# Reviewing a helical minibinder for 5-formyltetrahydrofolate cyclo-ligase

The target is 5-formyltetrahydrofolate cyclo-ligase from Flavobacteriales, and the binder is a 69-residue miniprotein. All structures here are predictions, and every change in binding is a computer model's assessment of them, not a measurement.

Target sequence: MLKKDLRVIFKRKRNSLSENDCKELSFEIANRSLNMAIWDHSNYHIFFPIEKNNEIDTKLIIQIVQGKDKNVVLPKTNFNDKTITNYLLTDATLMKINKNGISEPESGIVVTENQLDVVFVPLLCFDKHGHRVGYGGGYYDRLLKKCSTKTIKVGLSFFDPIEKIENITQSDIKMDYCISPSRIYKF

Starting design: SSKKERKLLLSYYQFMAALRKFMRAIERAAKSGKNMSKKQKKKQKKRIAELFKDLIKALRKFLEALAEL

Co-folded model of the target and the binder:
């Protein structure tokens, strides 16, 4: 099945979830992440959900990182050139909701991609080979290409994997792990 | 680990996050209190009170999860 078709299918599946479903599934994903061997690092890159898109609520994972006294790194999206600037979350960080409903830092200390130890990656669906379908902008593939080869890539999914995404190219970056409410997948 | 153990660990880290945030706010107040305007002091006190309420909520959830083991 092609990425284009999968985006339509999984946007529909995501939109069928109630607000309570999203909260419960997000809670299960955060709980499951505690079992992963990823917590011995310093810098954890975490996206904020786009509220109107029924995305995973990552606040619980942010709280885990903060509770472990580790660094949270937040993305700010540059829509004009389709890039991401990454900022360290501090007590001085001011958050703003942009026109697209994305909560993002206004400014701060920039963290370069090669400093990111763990990146939590938004997706619509993933396959049993560790490939994902995103929203189609290529933002995270461009981010991940700049990361160190040691950077751990963790997909977060409401849904279990499909068998295979057919039109994967060399520009598509594979996940190291994905977490669904039911299971941790390693690739 | 069991569902109850994972819930306990999650609530523990939520509590620790709230505690660290509250403690940093107290430290900041101790360092800057003499050089602040009346408006700045009022805003700081309001923020500390909010963080304390968050801390107490997180502590309660942690203790509830602990009691369920």
């Amino acid at each position: 099945m092609l990425k284009k078709d999968l985006r339509v299918i999984f946007k529909r599946k995501r939109n069928s979830l109630s607000e309570n479903d999203c909260k419960e599934l997000s809670f299960e994903i955060a709980n499951r992440s505690l079992n992963m061997a990823i917590w011995d690092h310093s810098n954890y890159h975490i996206f904020f959900p786009i509220e109107k898109n029924n995305e995973i609520d990552t606040k619980l994972i942010i709280q885990i990182v903060q509770g472990k006294d580790k660094n949270v790194v937040l993305p700010k999206t540059n829509f004009n050139d389709k890039t991401i600037t990454n900022y360290l979350l501090t007590d001085a960080t001011l958050m703003k909701i942009n026109k697209n409903g994305i909560s993002e830092p206004e400014s701060g200390i920039v963290v370069t991609e090669n400093q990111l130890d763990v990146v939590f990656v938004p997706l619509l669906c993933f396959d049993k080979h560790g490939h994902r379908v995103g929203y189609g902008g290529g933002y995270y593939d461009r981010l991940l290409k700049k990361c160190s080869t040691k950077t751990i890539k963790v997909g977060l999914s409401f849904f279990d994997p499909i068998e295979k995404i057919e039109n994967i190219t060399q520009s598509d970056i594979k996940m190291d792990y994905c977490i669904s409410p039911s299971r941790i997948y390693k690739f | 680990s069991s569902k109850k153990e994972r819930k306990l660990l999650l609530s523990y880290y939520q509590f620790m996050a709230a505690l660290r945030k509250f403690m940093r706010a107290i430290e900041r107040a101790a360092k800057s209190g003499k050089n602040m305007s009346k408006k700045q002091k009022k805003k700081q006190k309001k923020r500390i009170a909010e963080l304390f309420k968050d801390l107490i909520k997180a502590l309660r959830k942690f203790l509830e999860a602990l009691a369920e083991l």

The binder lies against the target along its first helix. Near the N-terminus, binder Lys3 pairs with target Glu28, and binder Arg6 rests on target Asn31. In the middle, binder Leu9, Leu10 and Tyr13 cover a hydrophobic patch formed by target Phe27, Leu34 and Ile64. Farther along, binder Arg20 pairs with target Asp69, while binder Arg24 and Arg28 reach target Asp91.

Each design is made from the running best and compared with it.

## The Asp91 edge and the second helix

The first edit, R24Y, replaces a binder arginine that forms a salt bridge with target Asp91. Predicted binding is weaker. The tyrosine only grazes Asp91, so its bulky ring probably offers little in exchange for the charge pair.

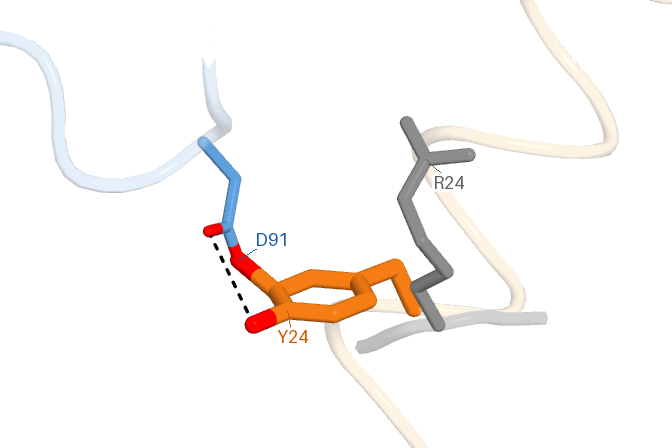
R24Y beside target Asp91, with the old side chain in gray, the new one in orange and the target in blue. The close-ups each come from a single predicted structure, whose polar contacts are dashed; the discussion ignores those that don't recur across predictions.

K43A shortens a lysine on the binder's second helix that has no lasting contact with the target. The edit is predicted to be tolerated. Alanine is likewise out of contact, and the starting design remains the running best.

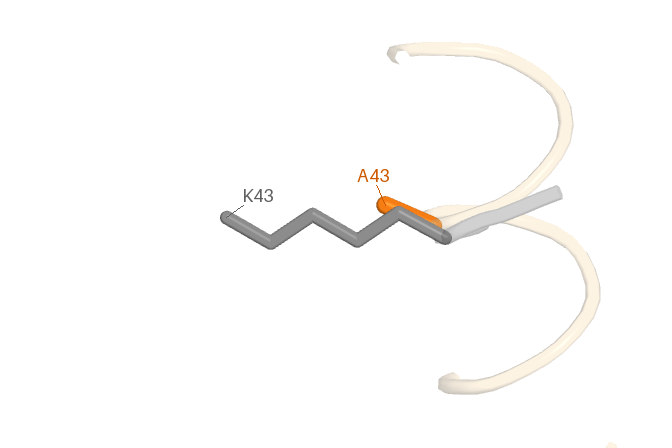
K43A, with no target residue near enough to draw.

## The central patch and its borders

Binder Met16 lies against target Gly67, and M16E makes it acidic. Predicted binding is far weaker, and the model no longer places the binder with confidence. A glycine leaves the backbone exposed, which may suit a nonpolar cover much better than a carboxylate that must shed water.

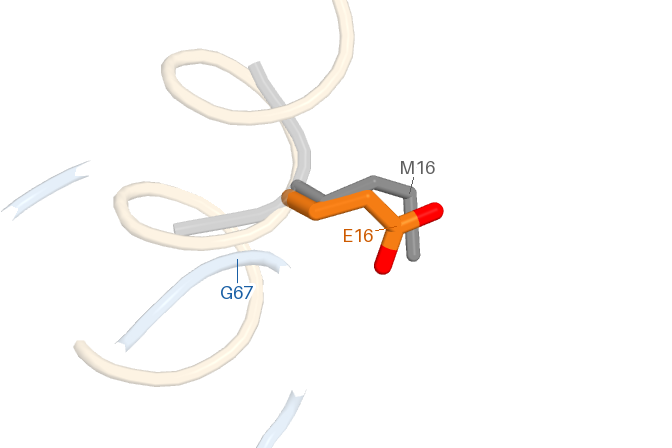
M16E next to target Gly67.

L10I moves the branch point of a binder side chain that sits on target Phe27 and Ile64. This is predicted to boost binding greatly, and the design becomes the running best. Ile10 keeps both partners and adds target Ala30 and Asn31, suggesting a closer fit. Its neighbors adjust too: binder Tyr13 reaches target Ile64, while binder Arg6 moves away from the like-charged target Arg32, pairs with Glu28 and gains a backbone hydrogen bond to Asn31.

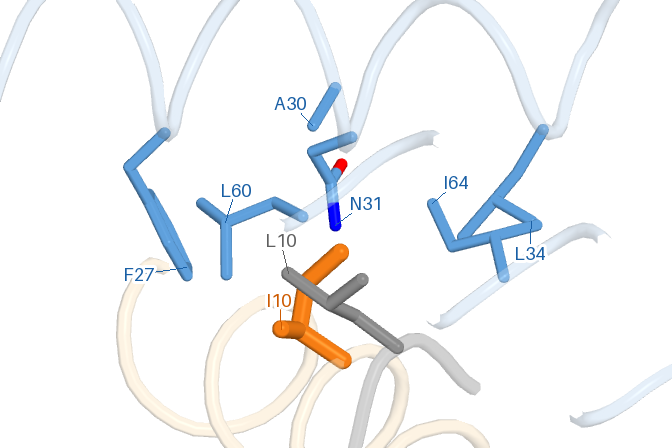
L10I among target Phe27, Ala30, Asn31, Leu34, Leu60 and Ile64.

R6S replaces that arginine, which also leans on target Phe27 and Asn31. The design is inferior by the score. Serine hydrogen-bonds to Asn31 but loses Phe27 and Glu28, and binder Ile10 slips off target Ile64. Poorer coverage of the Phe27 ring may contribute to the loss.

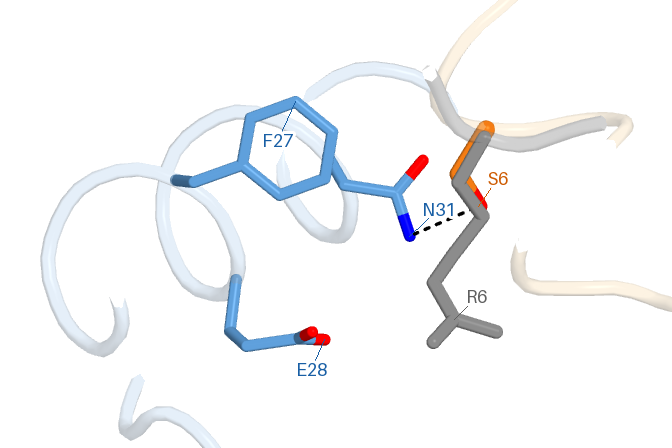
R6S with target Phe27, Glu28 and Asn31.

A17S adds a hydroxyl to a binder alanine nestled against target Gln63 and Gln66. Predicted binding falls sharply. The serine hydrogen-bonds to Gln66 but leaves Gln63, while binder Ile10 picks up target Leu34. The new bond may not repay the cost of burying a polar group, and serine also supports a helix less well than alanine.

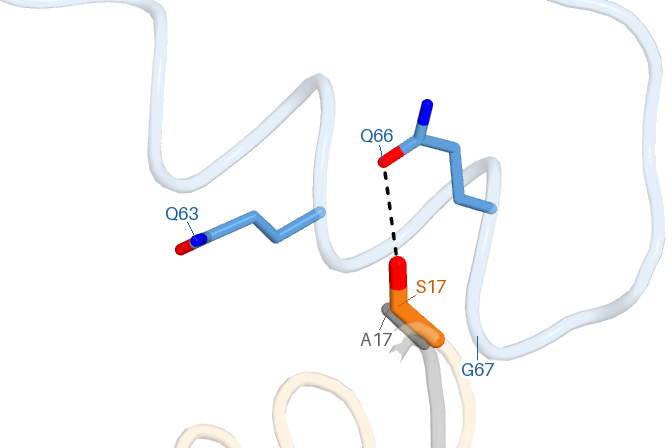
A17S facing target Gln63, Gln66 and Gly67.

## The second helix and the flanking arginines

D54E lengthens an acidic side chain on the binder's second helix that stays clear of the target. The edit is predicted to be very damaging. Glu54 is also out of contact, and although binder Arg6 loses its salt bridge to target Glu28, the contacts do not explain so large a drop.

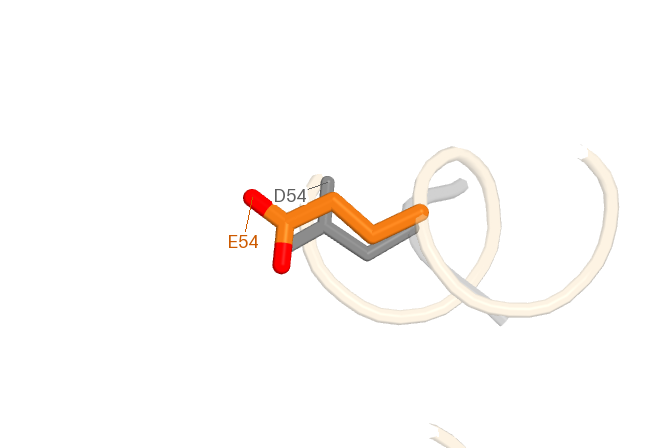
D54E, with no target residue within drawing range.

R24P/R28L changes binder Arg24, now just brushing target Asp69 and Asp91, and binder Arg28, which pairs with Asp91. The result is far inferior by the score. Neither replacement holds a contact with the target. Proline may distort the helix, and the pair removes the positive charge facing Asp91, but their effects cannot be separated.

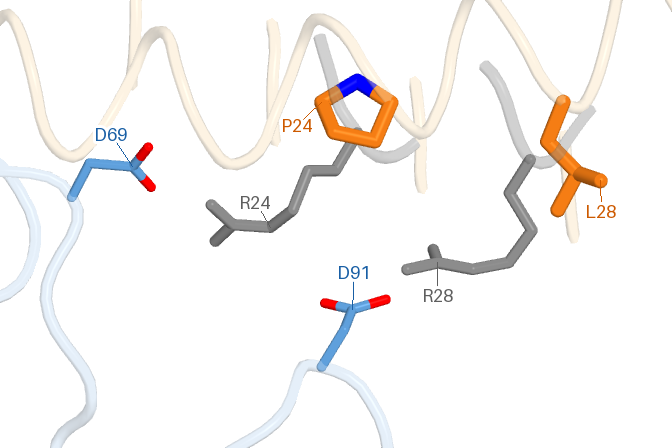
R24P/R28L near target Asp69 and Asp91.

R6M/R20Y replaces binder Arg6, at target Phe27, Glu28 and Asn31, and binder Arg20, which pairs with target Asp69 and hydrogen-bonds to the Gly67 backbone. Together they are predicted to diminish binding severely. Met6 touches only Asn31, and Tyr20 rests on Gly67 and Asp69 without the polar bonds. Losing Arg20's interactions is a plausible cause, though either edit could be responsible.

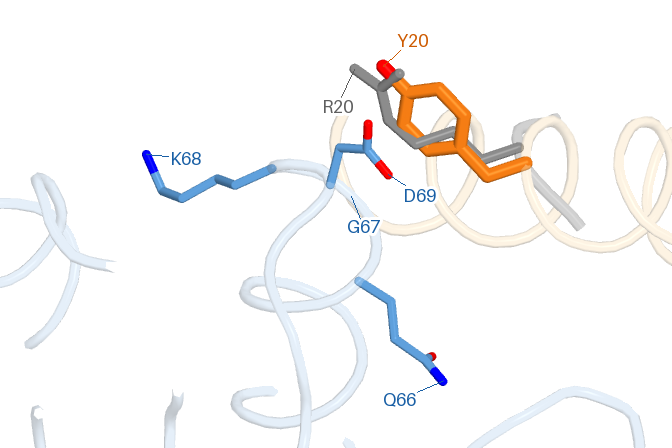
The R20Y edit with target Gln66, Gly67, Lys68 and Asp69.

## Along the target's Phe27 helix

K3R alters binder Lys3, which has no persistent target contact in the running best. Predicted binding is stronger, and the edit is carried forward. Arg3 forms salt bridges with target Glu24 and Glu28 and lies against Phe27. Its longer reach and broad guanidinium group probably let it serve the acids and the ring at once.

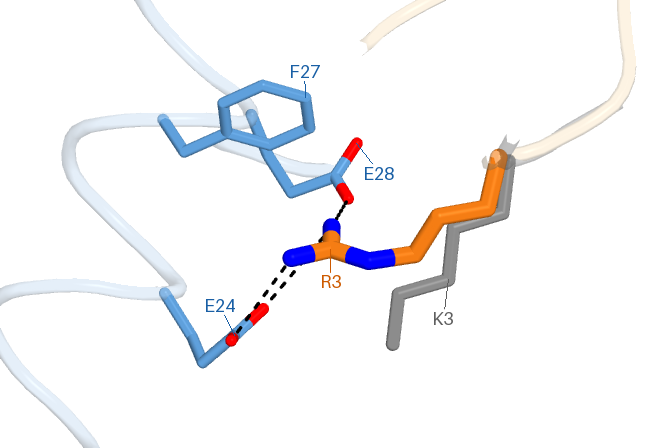
K3R with target Glu24, Phe27 and Glu28.

R6A trims binder Arg6, still engaged with target Phe27, Glu28 and Asn31. Predicted binding is essentially unchanged, so the running best stands. Alanine gives up the Glu28 salt bridge but, unlike serine, stays on Phe27 as well as Asn31. The charge appears dispensable, perhaps because binder Arg3 now attends to Glu28.

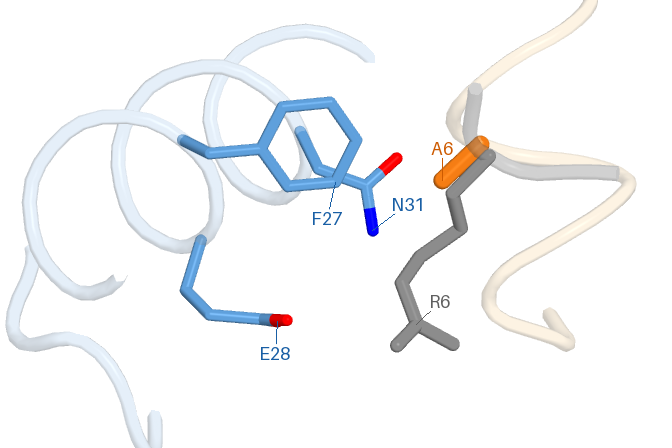
R6A beside target Phe27, Glu28 and Asn31.

R6A/L9R repeats that edit and also replaces binder Leu9, which touches target Leu34. The combination is predicted to be advantageous and becomes the running best. Ala6 again sits on Phe27 and Asn31. Arg9 keeps the Leu34 contact while hydrogen-bonding to target Asn35 and to the side chain and backbone of Asn31. Since R6A alone is neutral, the gain most likely comes from Arg9, whose nonpolar stem and polar tip suit the border of a hydrophobic patch.

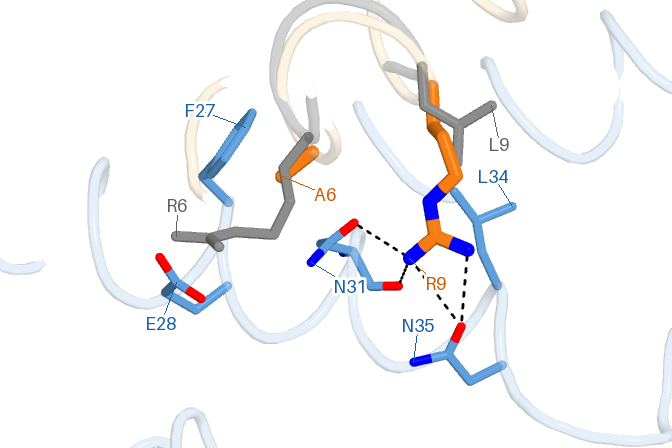
R6A/L9R along target Phe27, Glu28, Asn31, Leu34 and Asn35.

A6E/R9L revisits both binder positions, the alanine on target Phe27 and Asn31 and the arginine spanning Asn31, Leu34 and Asn35. Predicted binding is much weaker. Glu6 keeps alanine's partners and hydrogen-bonds to Asn31, but Leu9 retains only Leu34. Losing Arg9's hydrogen bonds probably accounts for part of the drop, and an acid near target Glu28 may add to it.

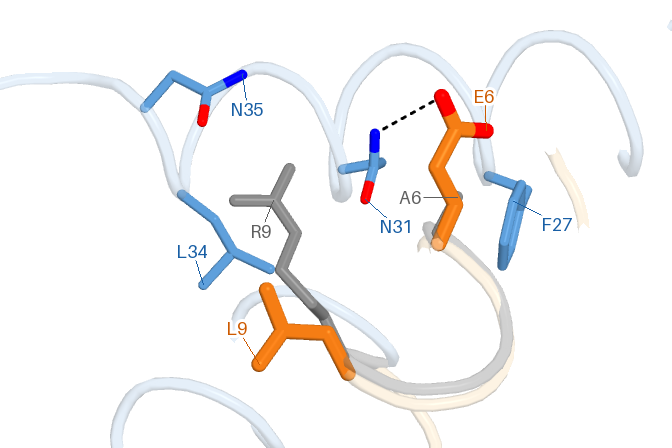
A6E/R9L with target Phe27, Asn31, Leu34 and Asn35.

## Around Asp91 and Gln63

R24I replaces binder Arg24, which is again paired with target Asp91. The design is about level by the score and is not kept. Ile24 rests against Asp91, while binder Arg20 trades its hydrogen bond to target Gly67 for contact with Gln66. This salt bridge therefore seems optional, and the earlier tyrosine may have suffered more from its shape than from its lack of charge.

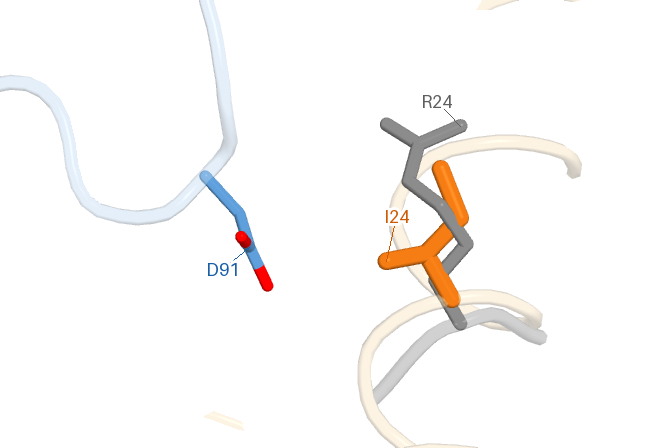
R24I against target Asp91.

Q14I/R28K changes binder Gln14, hydrogen-bonded to target Gln63, and binder Arg28, paired with target Asp91. The edits are predicted to be tolerated, and the running best stays in place. Ile14 touches Gln63 without the hydrogen bond, and Lys28 has no stable partner. Both polar interactions may be worth little, as is common where water competes.

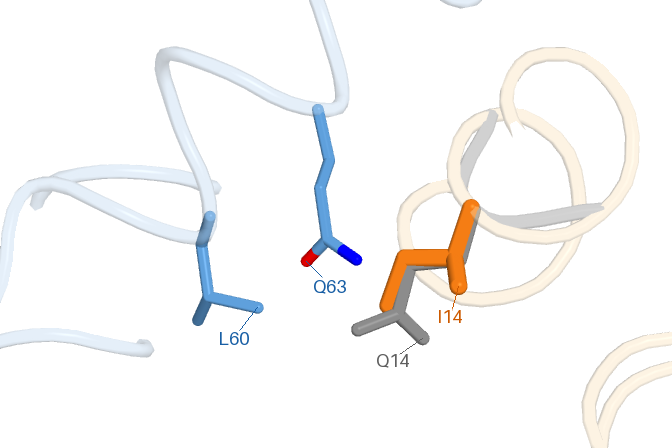
The Q14I edit near target Leu60 and Gln63.

R28K alone tests the binder arginine that lies on target Asp91 and pairs with it. Predicted binding hardly moves, and the edit is not adopted. Lysine again fails to hold Asp91, and binder Ile10 exchanges target Ile64 for Asn31. With binder Arg24 still present, this salt bridge seems expendable, and the comparison implies that Q14I is roughly neutral too.

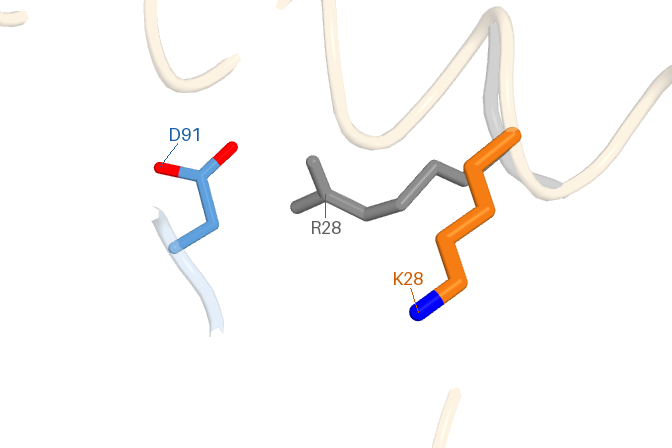
R28K near target Asp91.

## What the target wants

The best design overall carries K3R/R6A/L9R/L10I. Its interface is modelled with confidence, and its predicted binding is far stronger than that of the starting design.

Final design: SSRKEAKLRISYYQFMAALRKFMRAIERAAKSGKNMSKKQKKKQKKRIAELFKDLIKALRKFLEALAEL

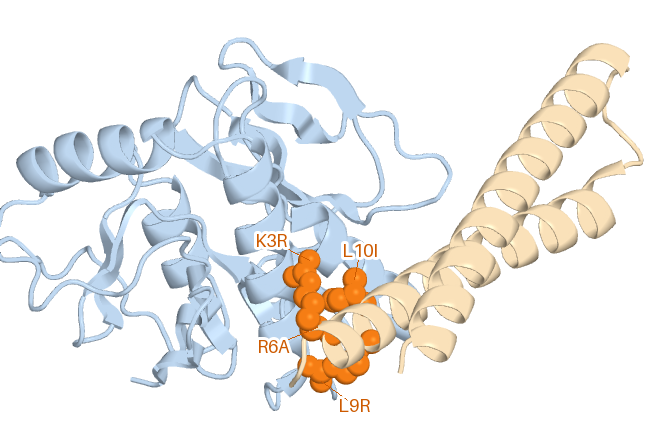
The final complex, with the target in pale blue, the binder in pale orange and the side chains that differ from the start as orange spheres.

The predictions favor a helix centered on the target's hydrophobic patch, with isoleucine at binder position 10 against Phe27, Ala30 and Ile64. Binder Tyr13 covers target Leu34, Ile64, Gly67 and Lys68, although no edit tests it. Around this core, they favor arginine at binder position 3 for target Glu24 and Glu28, and at position 9 for target Asn31 and Asn35. Alanine suffices at binder position 6.

Beside target Gln63 through Gly67, the predictions favor keeping nonpolar Met16 and small Ala17 on the binder. Arg20 also looks worth retaining opposite target Asp69, though it is only changed as part of a pair. Binder position 14 and the Asp91 edge are more forgiving, and either position 24 or 28 can give up its salt bridge.

The computed results argue against glutamate at binder position 16, serine at 6 or 17, tyrosine at 24, and proline at 24 combined with leucine at 28. They also argue against glutamate at 54, a reminder that even a conservative edit away from the interface can be costly in the model.